The starting design was an antibody Fv lying against a largely helical part of a dehydrogenase from Entomomonas, with its heavy chain (HC) making most of the contacts and its light chain (LC) the rest.

Target sequence: MSQSITTTLEQLAHVRQILVALTETEQVSADEHALFIERFDELMQLLQDNAEDSQYLGQEIISQIFFRYPQVAHLIPRELLWFFGGDCLHFMPDEEIDLFQQLEDLQYQAESNGESFNWLQAKQQLLQKKP

Starting design: VH: EVQLQQSGAELVKPGASVKLSCTASGFTSNKQIMHWVKQRPEQGLEWIGRIFFAAGETKYDPKFQGKATITADTSSNTAYLQLSSLTSEDTAVYYCARGTSFVYWGQGTTLTVSS VL: DIVLTQSQKFMSTSVGDRVSVTCKASQNVKDKLAWYQQKPGQSPKALIYSATSRQSGVPDRFTGSGSGTDFTLTISNVQSEDLAEYFCQQHYSYPYTFGGGTKLEIK

A model of the two together, with the target as the first chain:
Amino acid sequence: MSQSITTTLEQLAHVRQILVALTETEQVSADEHALFIERFDELMQLLQDNAEDSQYLGQEIISQIFFRYPQVAHLIPRELLWFFGGDCLHFMPDEEIDLFQQLEDLQYQAESNGESFNWLQAKQQLLQKKP
Amino acid sequence: EVQLQQSGAELVKPGASVKLSCTASGFTSNKQIMHWVKQRPEQGLEWIGRIFFAAGETKYDPKFQGKATITADTSSNTAYLQLSSLTSEDTAVYYCARGTSFVYWGQGTTLTVSS
Amino acid sequence: DIVLTQSQKFMSTSVGDRVSVTCKASQNVKDKLAWYQQKPGQSPKALIYSATSRQSGVPDRFTGSGSGTDFTLTISNVQSEDLAEYFCQQHYSYPYTFGGGTKLEIK
């Protein structure tokens, strides 16, 4: 299992704030941007309701940020790409996919043994970085 | 619970083809990465290749190019290994394994190629 | 292809002893090396990832060490159930490769 719904919603809320900040620039179409934010809010509601369609809508919306808003694409948490998967994986190099696969499997193993798992700490250890 | 369940043992004749399967449960199919490994007693473990389920993208050890075809069905969370033009050299146990450090392994499928 | 050499094909030891299984890579694989245990008639079982990190549920007596080209799996206080074959494996570059294996026998 990947990260929790709560963590995912927090990351989406952060991305939403970034997208809203773009409204105050001259670099986006106001009408298209407003519609995109409405779809983003739909995704957050579907995810909160644990609706099946949340995965497919998330794949579409997150992928669309790379096409529509490339200026902020680097600010999207990589964990969101992994969480939604599908077309989102096209924006991840093989080594990053391998990293997240390994993290997810470590999490599954720890949870099956009744242990807690610190995703960020494990990620930093696999990348050989200090927090 | 997470696990990898492989198809049953196969007894096939030389020259035929076979398709082995590996079904993952407890994992999401849109981000599965699955590897296939061949084991013979005297040859040890040999990595055949791997597939990303979502994209259908594969990589193979050159030794298995033309012999093995790896596919996946994301709707059933199943990876397949097809082996063509079977010979006695293809008699082995075949494993599926998940991830870069192969934390999860299937139980293995024994393939026997015999006249 | 990166060749992994386990120079000892067979090792014999006694319960309570300490044994070390070595693995030498033909090229620098950094810490992208894993260790597996395979008991007769069973699938491989992951023991060590990233050269030194123990998989969850693996006893503390299994220790991985090394980096780059020289790696060691150490089994302290060997138990009778440690009778198995041990393989190293690199996932640094394709094709992924395995060591030839080391069969540990318990006297």

Numbering runs sequentially along each chain, and residues without an HC or LC label belong to the target. All structures and binding outcomes were computational predictions, and none was measured.

HC Ile33 and HC Phe52 rested on Ile97, while HC Arg50 and HC Arg98 formed salt bridges with Asp94 and Asp105, respectively. Nearby, HC Val2, HC Phe27 and HC Tyr104 gathered around Tyr108.

The first variant paired HC Y104Q with LC D31H. The CDR-H3 tyrosine had packed against Asp105, Tyr108 and Gln109, whereas the aspartate had no stable contact. The pair scored below the starting design and could not be docked with confidence. Losing the aromatic ring was a plausible cause, though neither replacement was tested alone.

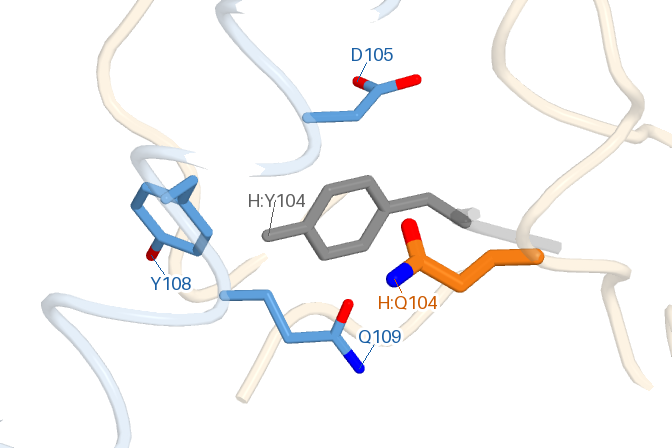
HC Y104Q beside target Asp105, Tyr108 and Gln109, with the old side chain gray, the new one orange and target residues blue. Here and below, any dashes link polar atoms that lie close in one sampled model; the text follows the consensus of the predictions, so the two can differ.

HC F27Y added a hydroxyl to a CDR-H1 ring that leaned on Tyr108. The calculation disfavored it, and its placement was uncertain. The site may poorly accommodate an extra polar group.

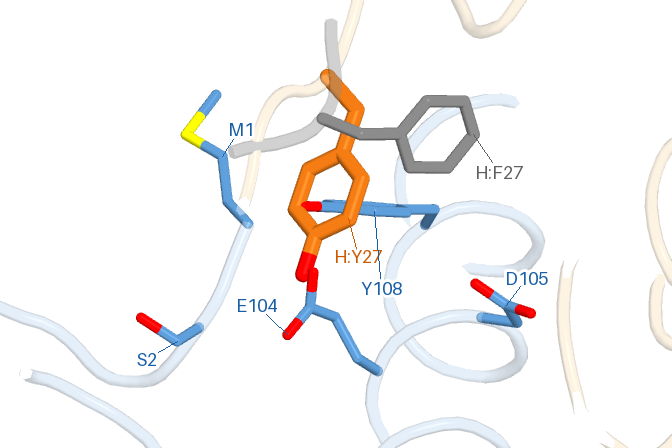
HC F27Y laid onto the earlier pose, near Met1, Ser2, Glu104, Asp105 and Tyr108.

HC M34I and HC V103A changed a methionine with no lasting target contact and a CDR-H3 valine touching Asp105 and Gln109. This variant came out ahead in the prediction and became the current lead. HC Ala103 still touched Asp105 and hydrogen-bonded to Gln109 through its backbone. HC Thr28 gained bonds to Tyr108, while HC Asn30 lost its bonds to Phe84 and Gly86. A smaller side chain may have let the loop settle closer, although HC Ile34 could have contributed indirectly.

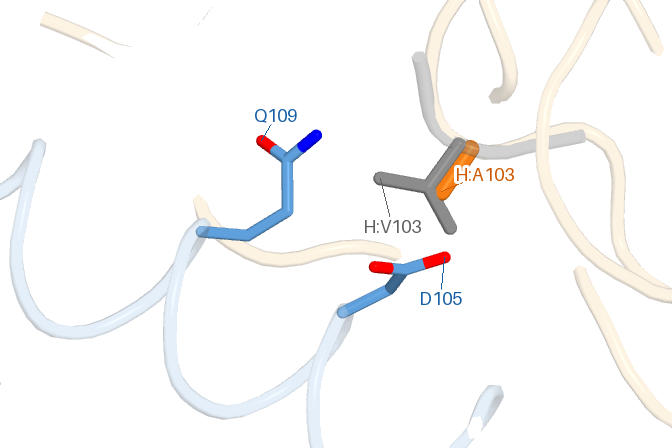
HC V103A with Asp105 and Gln109.

HC G99T and HC Y104R replaced a glycine grazing Gln101 and Asp105 and the tyrosine beside Tyr108. The variant scored far below the current lead, with no reliable binding arrangement. Crowding at the glycine site or loss of the ring could have been responsible.

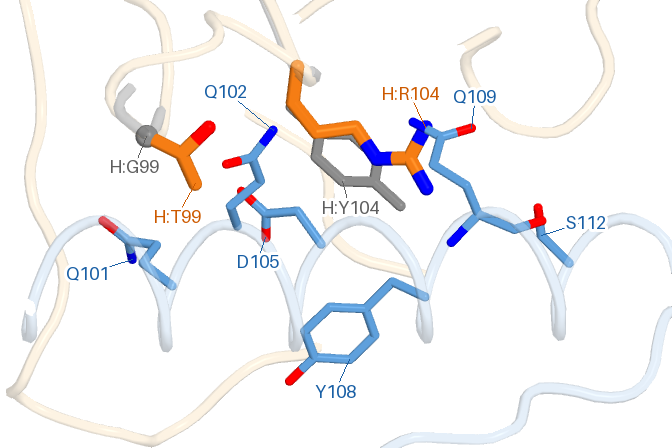
HC G99T and HC Y104R laid onto the earlier pose, near Gln101, Asp105, Tyr108 and Gln109.

LC S56K lengthened a CDR-L2 serine that touched Gln109 and hydrogen-bonded to Asn113 and Glu115. It was strongly disfavored by the calculation and yielded no trustworthy pose. Despite the nearby acid, lysine was probably too long to reproduce serine's close bonds.

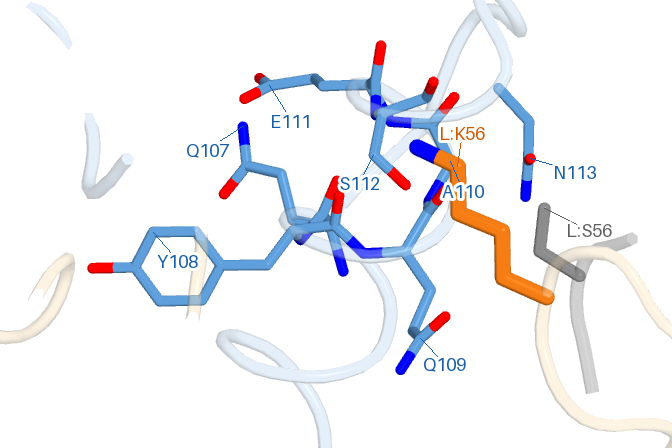
LC S56K laid onto the earlier pose, beside target residues Gln107 to Asn113.

HC A55L enlarged a CDR-H2 alanine that only brushed His90. Superior by the score, it became the current lead. Leucine packed against both Leu89 and His90, and HC Phe52 gained contact with Trp82, although HC Tyr104 slipped off Tyr108. The larger nonpolar side chain likely covered hydrophobic surface that alanine had left open.

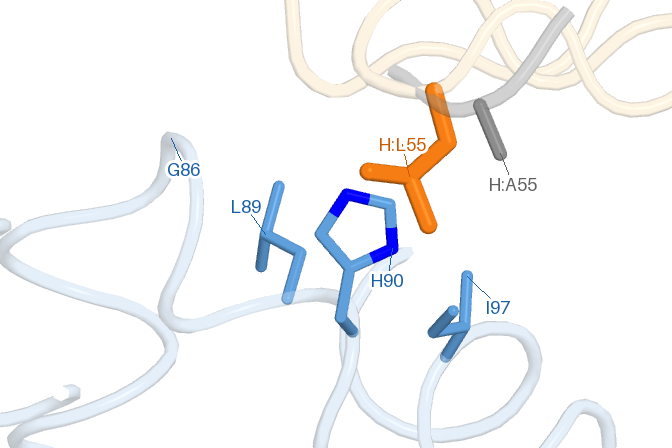
HC A55L with Gly86, Leu89, His90 and Ile97.

LC Y49E and LC S53I replaced a framework tyrosine resting on Leu106 and Leu126 and a serine without consistent contacts. The variant came out behind. The pose shifted, with the isoleucine meeting Lys129 and Lys130 and the glutamate holding no partner. A charged group was probably a poor substitute for a ring against leucines.

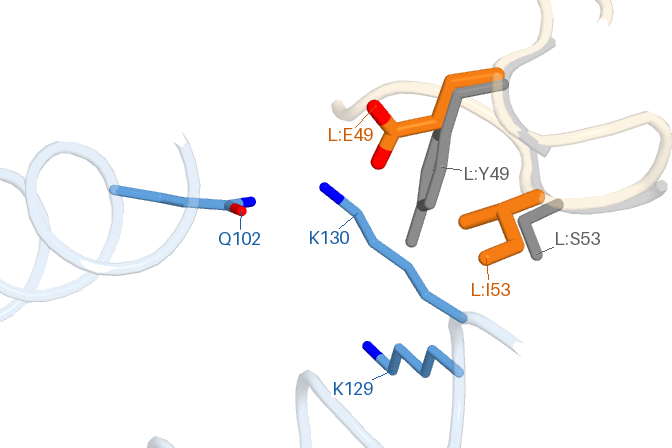
LC Y49E and LC S53I near Gln102, Lys129 and Lys130, with the old binder laid onto the new pose.

Next came HC Y104W with LC H91N. The tyrosine now touched Asp105 and Gln109, hydrogen-bonding to the latter, while the histidine had no regular partner. The calculation favored the pair, making it the current lead. Tryptophan spanned Asp105, Tyr108 and Gln109, and HC Arg50 gained a salt bridge to Asp98. Contact with Tyr108 also passed from HC Thr28 to HC Glu1. The broader ring may have covered the helix better, but an indirect effect of LC Asn91, which made no stable contact, remained possible.

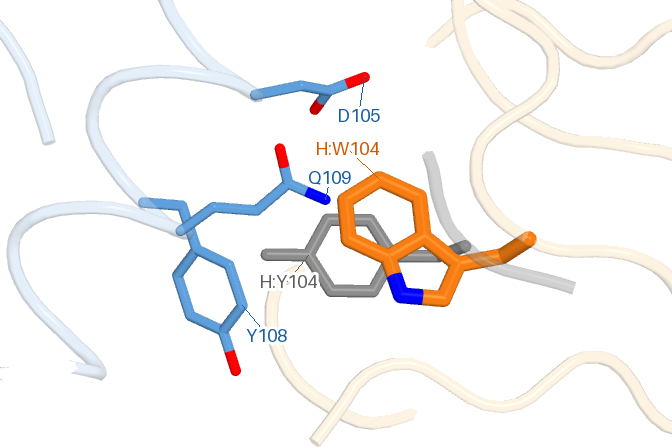
HC Y104W with Asp105, Tyr108 and Gln109.

HC F52L and HC W104Y shrank the phenylalanine lying on Trp82, Leu89 and Ile97 and the tryptophan spanning Asp105, Tyr108 and Gln109. The result was inferior by the score. Leucine missed Trp82 and tyrosine missed Tyr108, suggesting that reduced aromatic packing was costly.

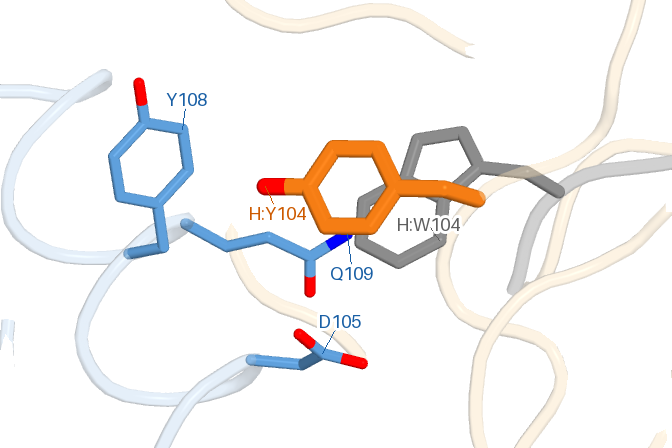
HC W104Y with Asp105, Tyr108 and Gln109.

HC L55R, at the leucine covering Leu89 and His90, was also combined with HC W104Y at the ring beside Tyr108. This variant fell far behind in the prediction. Tyrosine kept the tryptophan's partners this time, but arginine retained only His90, and the HC Arg50 bridge to Asp98 disappeared. Putting charge beside Leu89 was a likely, though unisolated, cause.

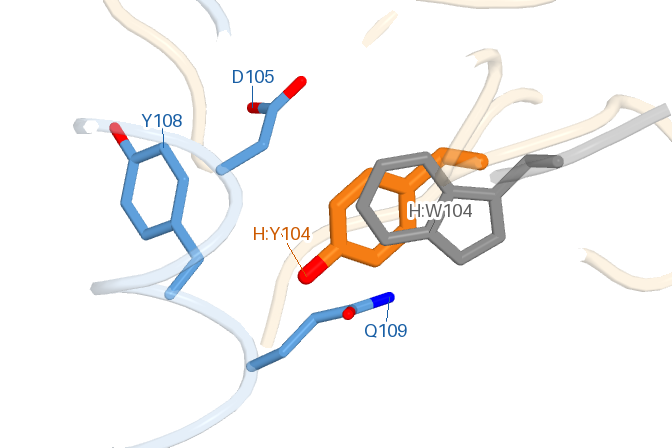
HC W104Y, from the variant with HC L55R, beside Asp105, Tyr108 and Gln109.

HC K31Y and LC S53G altered a lysine that packed on Trp82 and Leu89 and bonded to the Trp82 backbone, and a serine now bonded to Lys129. The pair scored far below the current lead. Tyrosine preserved the lysine's contacts; glycine lost the serine's bond, although LC Asp31 gained a salt bridge to Lys129. These contacts did not explain so large a drop.

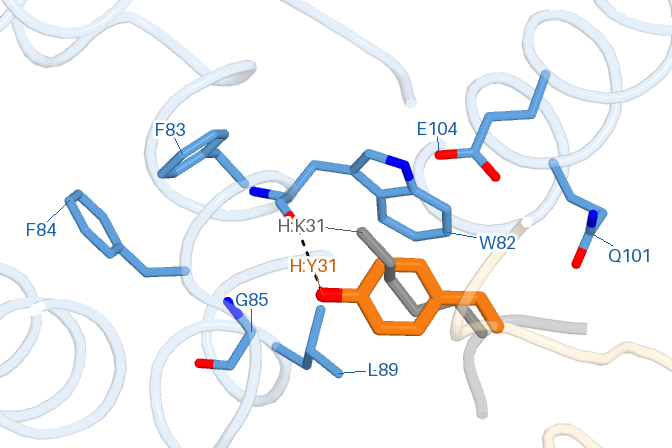
HC K31Y with nearby residues including Trp82, Leu89, Gln101 and Glu104.

HC F52L was then tried alone, at the ring touching Trp82, Leu89 and Ile97. It was disfavored. Leucine again held Leu89 and Ile97 but missed Trp82, suggesting that this patch needed the ring's reach as well as hydrophobicity.

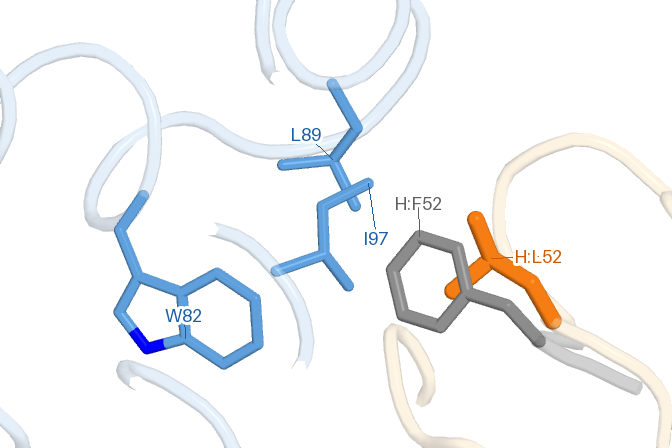
HC F52L with Trp82, Leu89 and Ile97.

HC A54I and HC K59Q changed an alanine skimming Leu89 and a lysine salt-bridged to Asp94. The variant came out behind. Isoleucine packed on Leu89, glutamine kept only a hydrogen bond to Asp94, and HC Phe27 left Tyr108. The lost charge pairing may have outweighed the added packing.

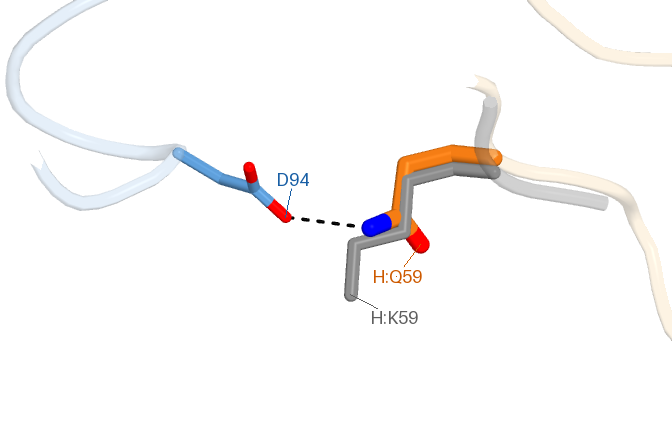
HC K59Q with Asp94.

LC D31W replaced a CDR-L1 aspartate lying against Lys129. It scored about level with the current lead and was not kept. Tryptophan touched the same lysine, so this edge position seemed tolerant.

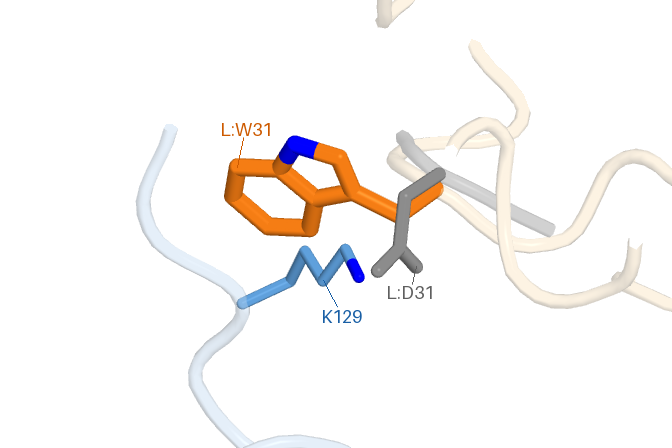
LC D31W with Lys129.

LC K30R and LC S50E changed a lysine grazing Pro131 and a serine in faint contact with Gln102, Leu126 and Lys129. The prediction was essentially unchanged, and the current lead stayed. Arginine only brushed Lys130 and glutamate packed on Leu126, apparently adding little.

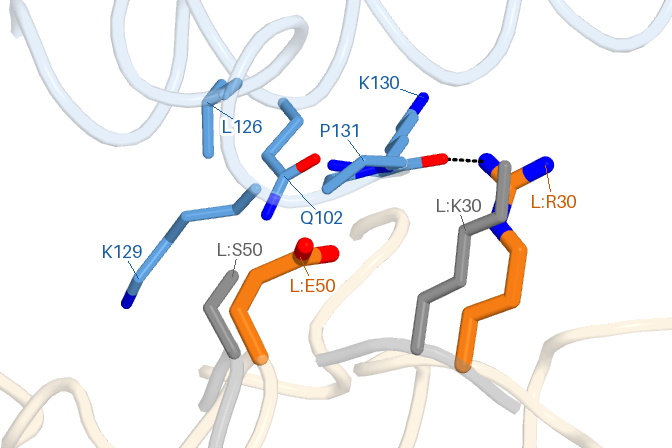
LC K30R and LC S50E near Gln102, Leu126, Lys129, Lys130 and Pro131.

The best design carried HC M34I, HC A55L, HC V103A, HC Y104W and LC H91N. It scored far above the start, with a confidently predicted interface.

Final design: VH: EVQLQQSGAELVKPGASVKLSCTASGFTSNKQIIHWVKQRPEQGLEWIGRIFFALGETKYDPKFQGKATITADTSSNTAYLQLSSLTSEDTAVYYCARGTSFAWWGQGTTLTVSS VL: DIVLTQSQKFMSTSVGDRVSVTCKASQNVKDKLAWYQQKPGQSPKALIYSATSRQSGVPDRFTGSGSGTDFTLTISNVQSEDLAEYFCQQNYSYPYTFGGGTKLEIK

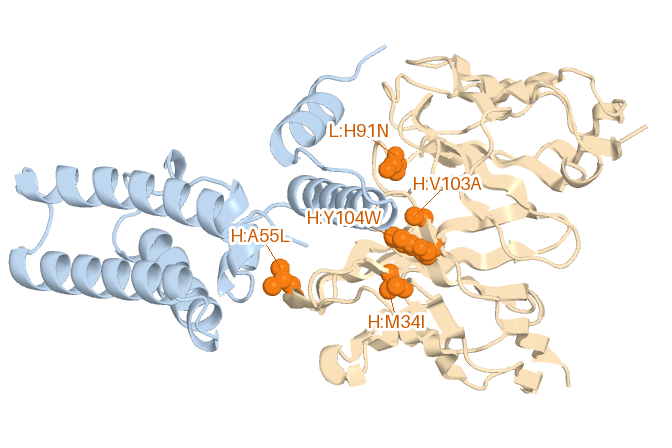
The whole final complex, with the target pale blue, the binder pale orange and side chains that differ from the start as orange spheres.

Overall, the predictions favored nonpolar cover for the Trp82, Leu89, His90 and Ile97 patch, supplied by an aromatic HC Phe52 and an aliphatic HC Leu55. Around Tyr108 and Gln109, they favored HC Phe27 and a short LC Ser56, with a broad HC Trp104 and a small HC Ala103 supported only by paired replacements. The preferred design also set HC Arg50, HC Lys59 and HC Arg98 against the acidic Asp98, Asp94 and Asp105, and kept LC Tyr49 on Leu106. The calculations argued against shrinking HC Phe52, adding a hydroxyl to HC Phe27 or putting lysine at LC 56. More tentatively, they disfavored charge at HC 55 or LC 49, nonaromatic residues at HC 104, bulk at HC 99 and loss of the positive charge at HC 59.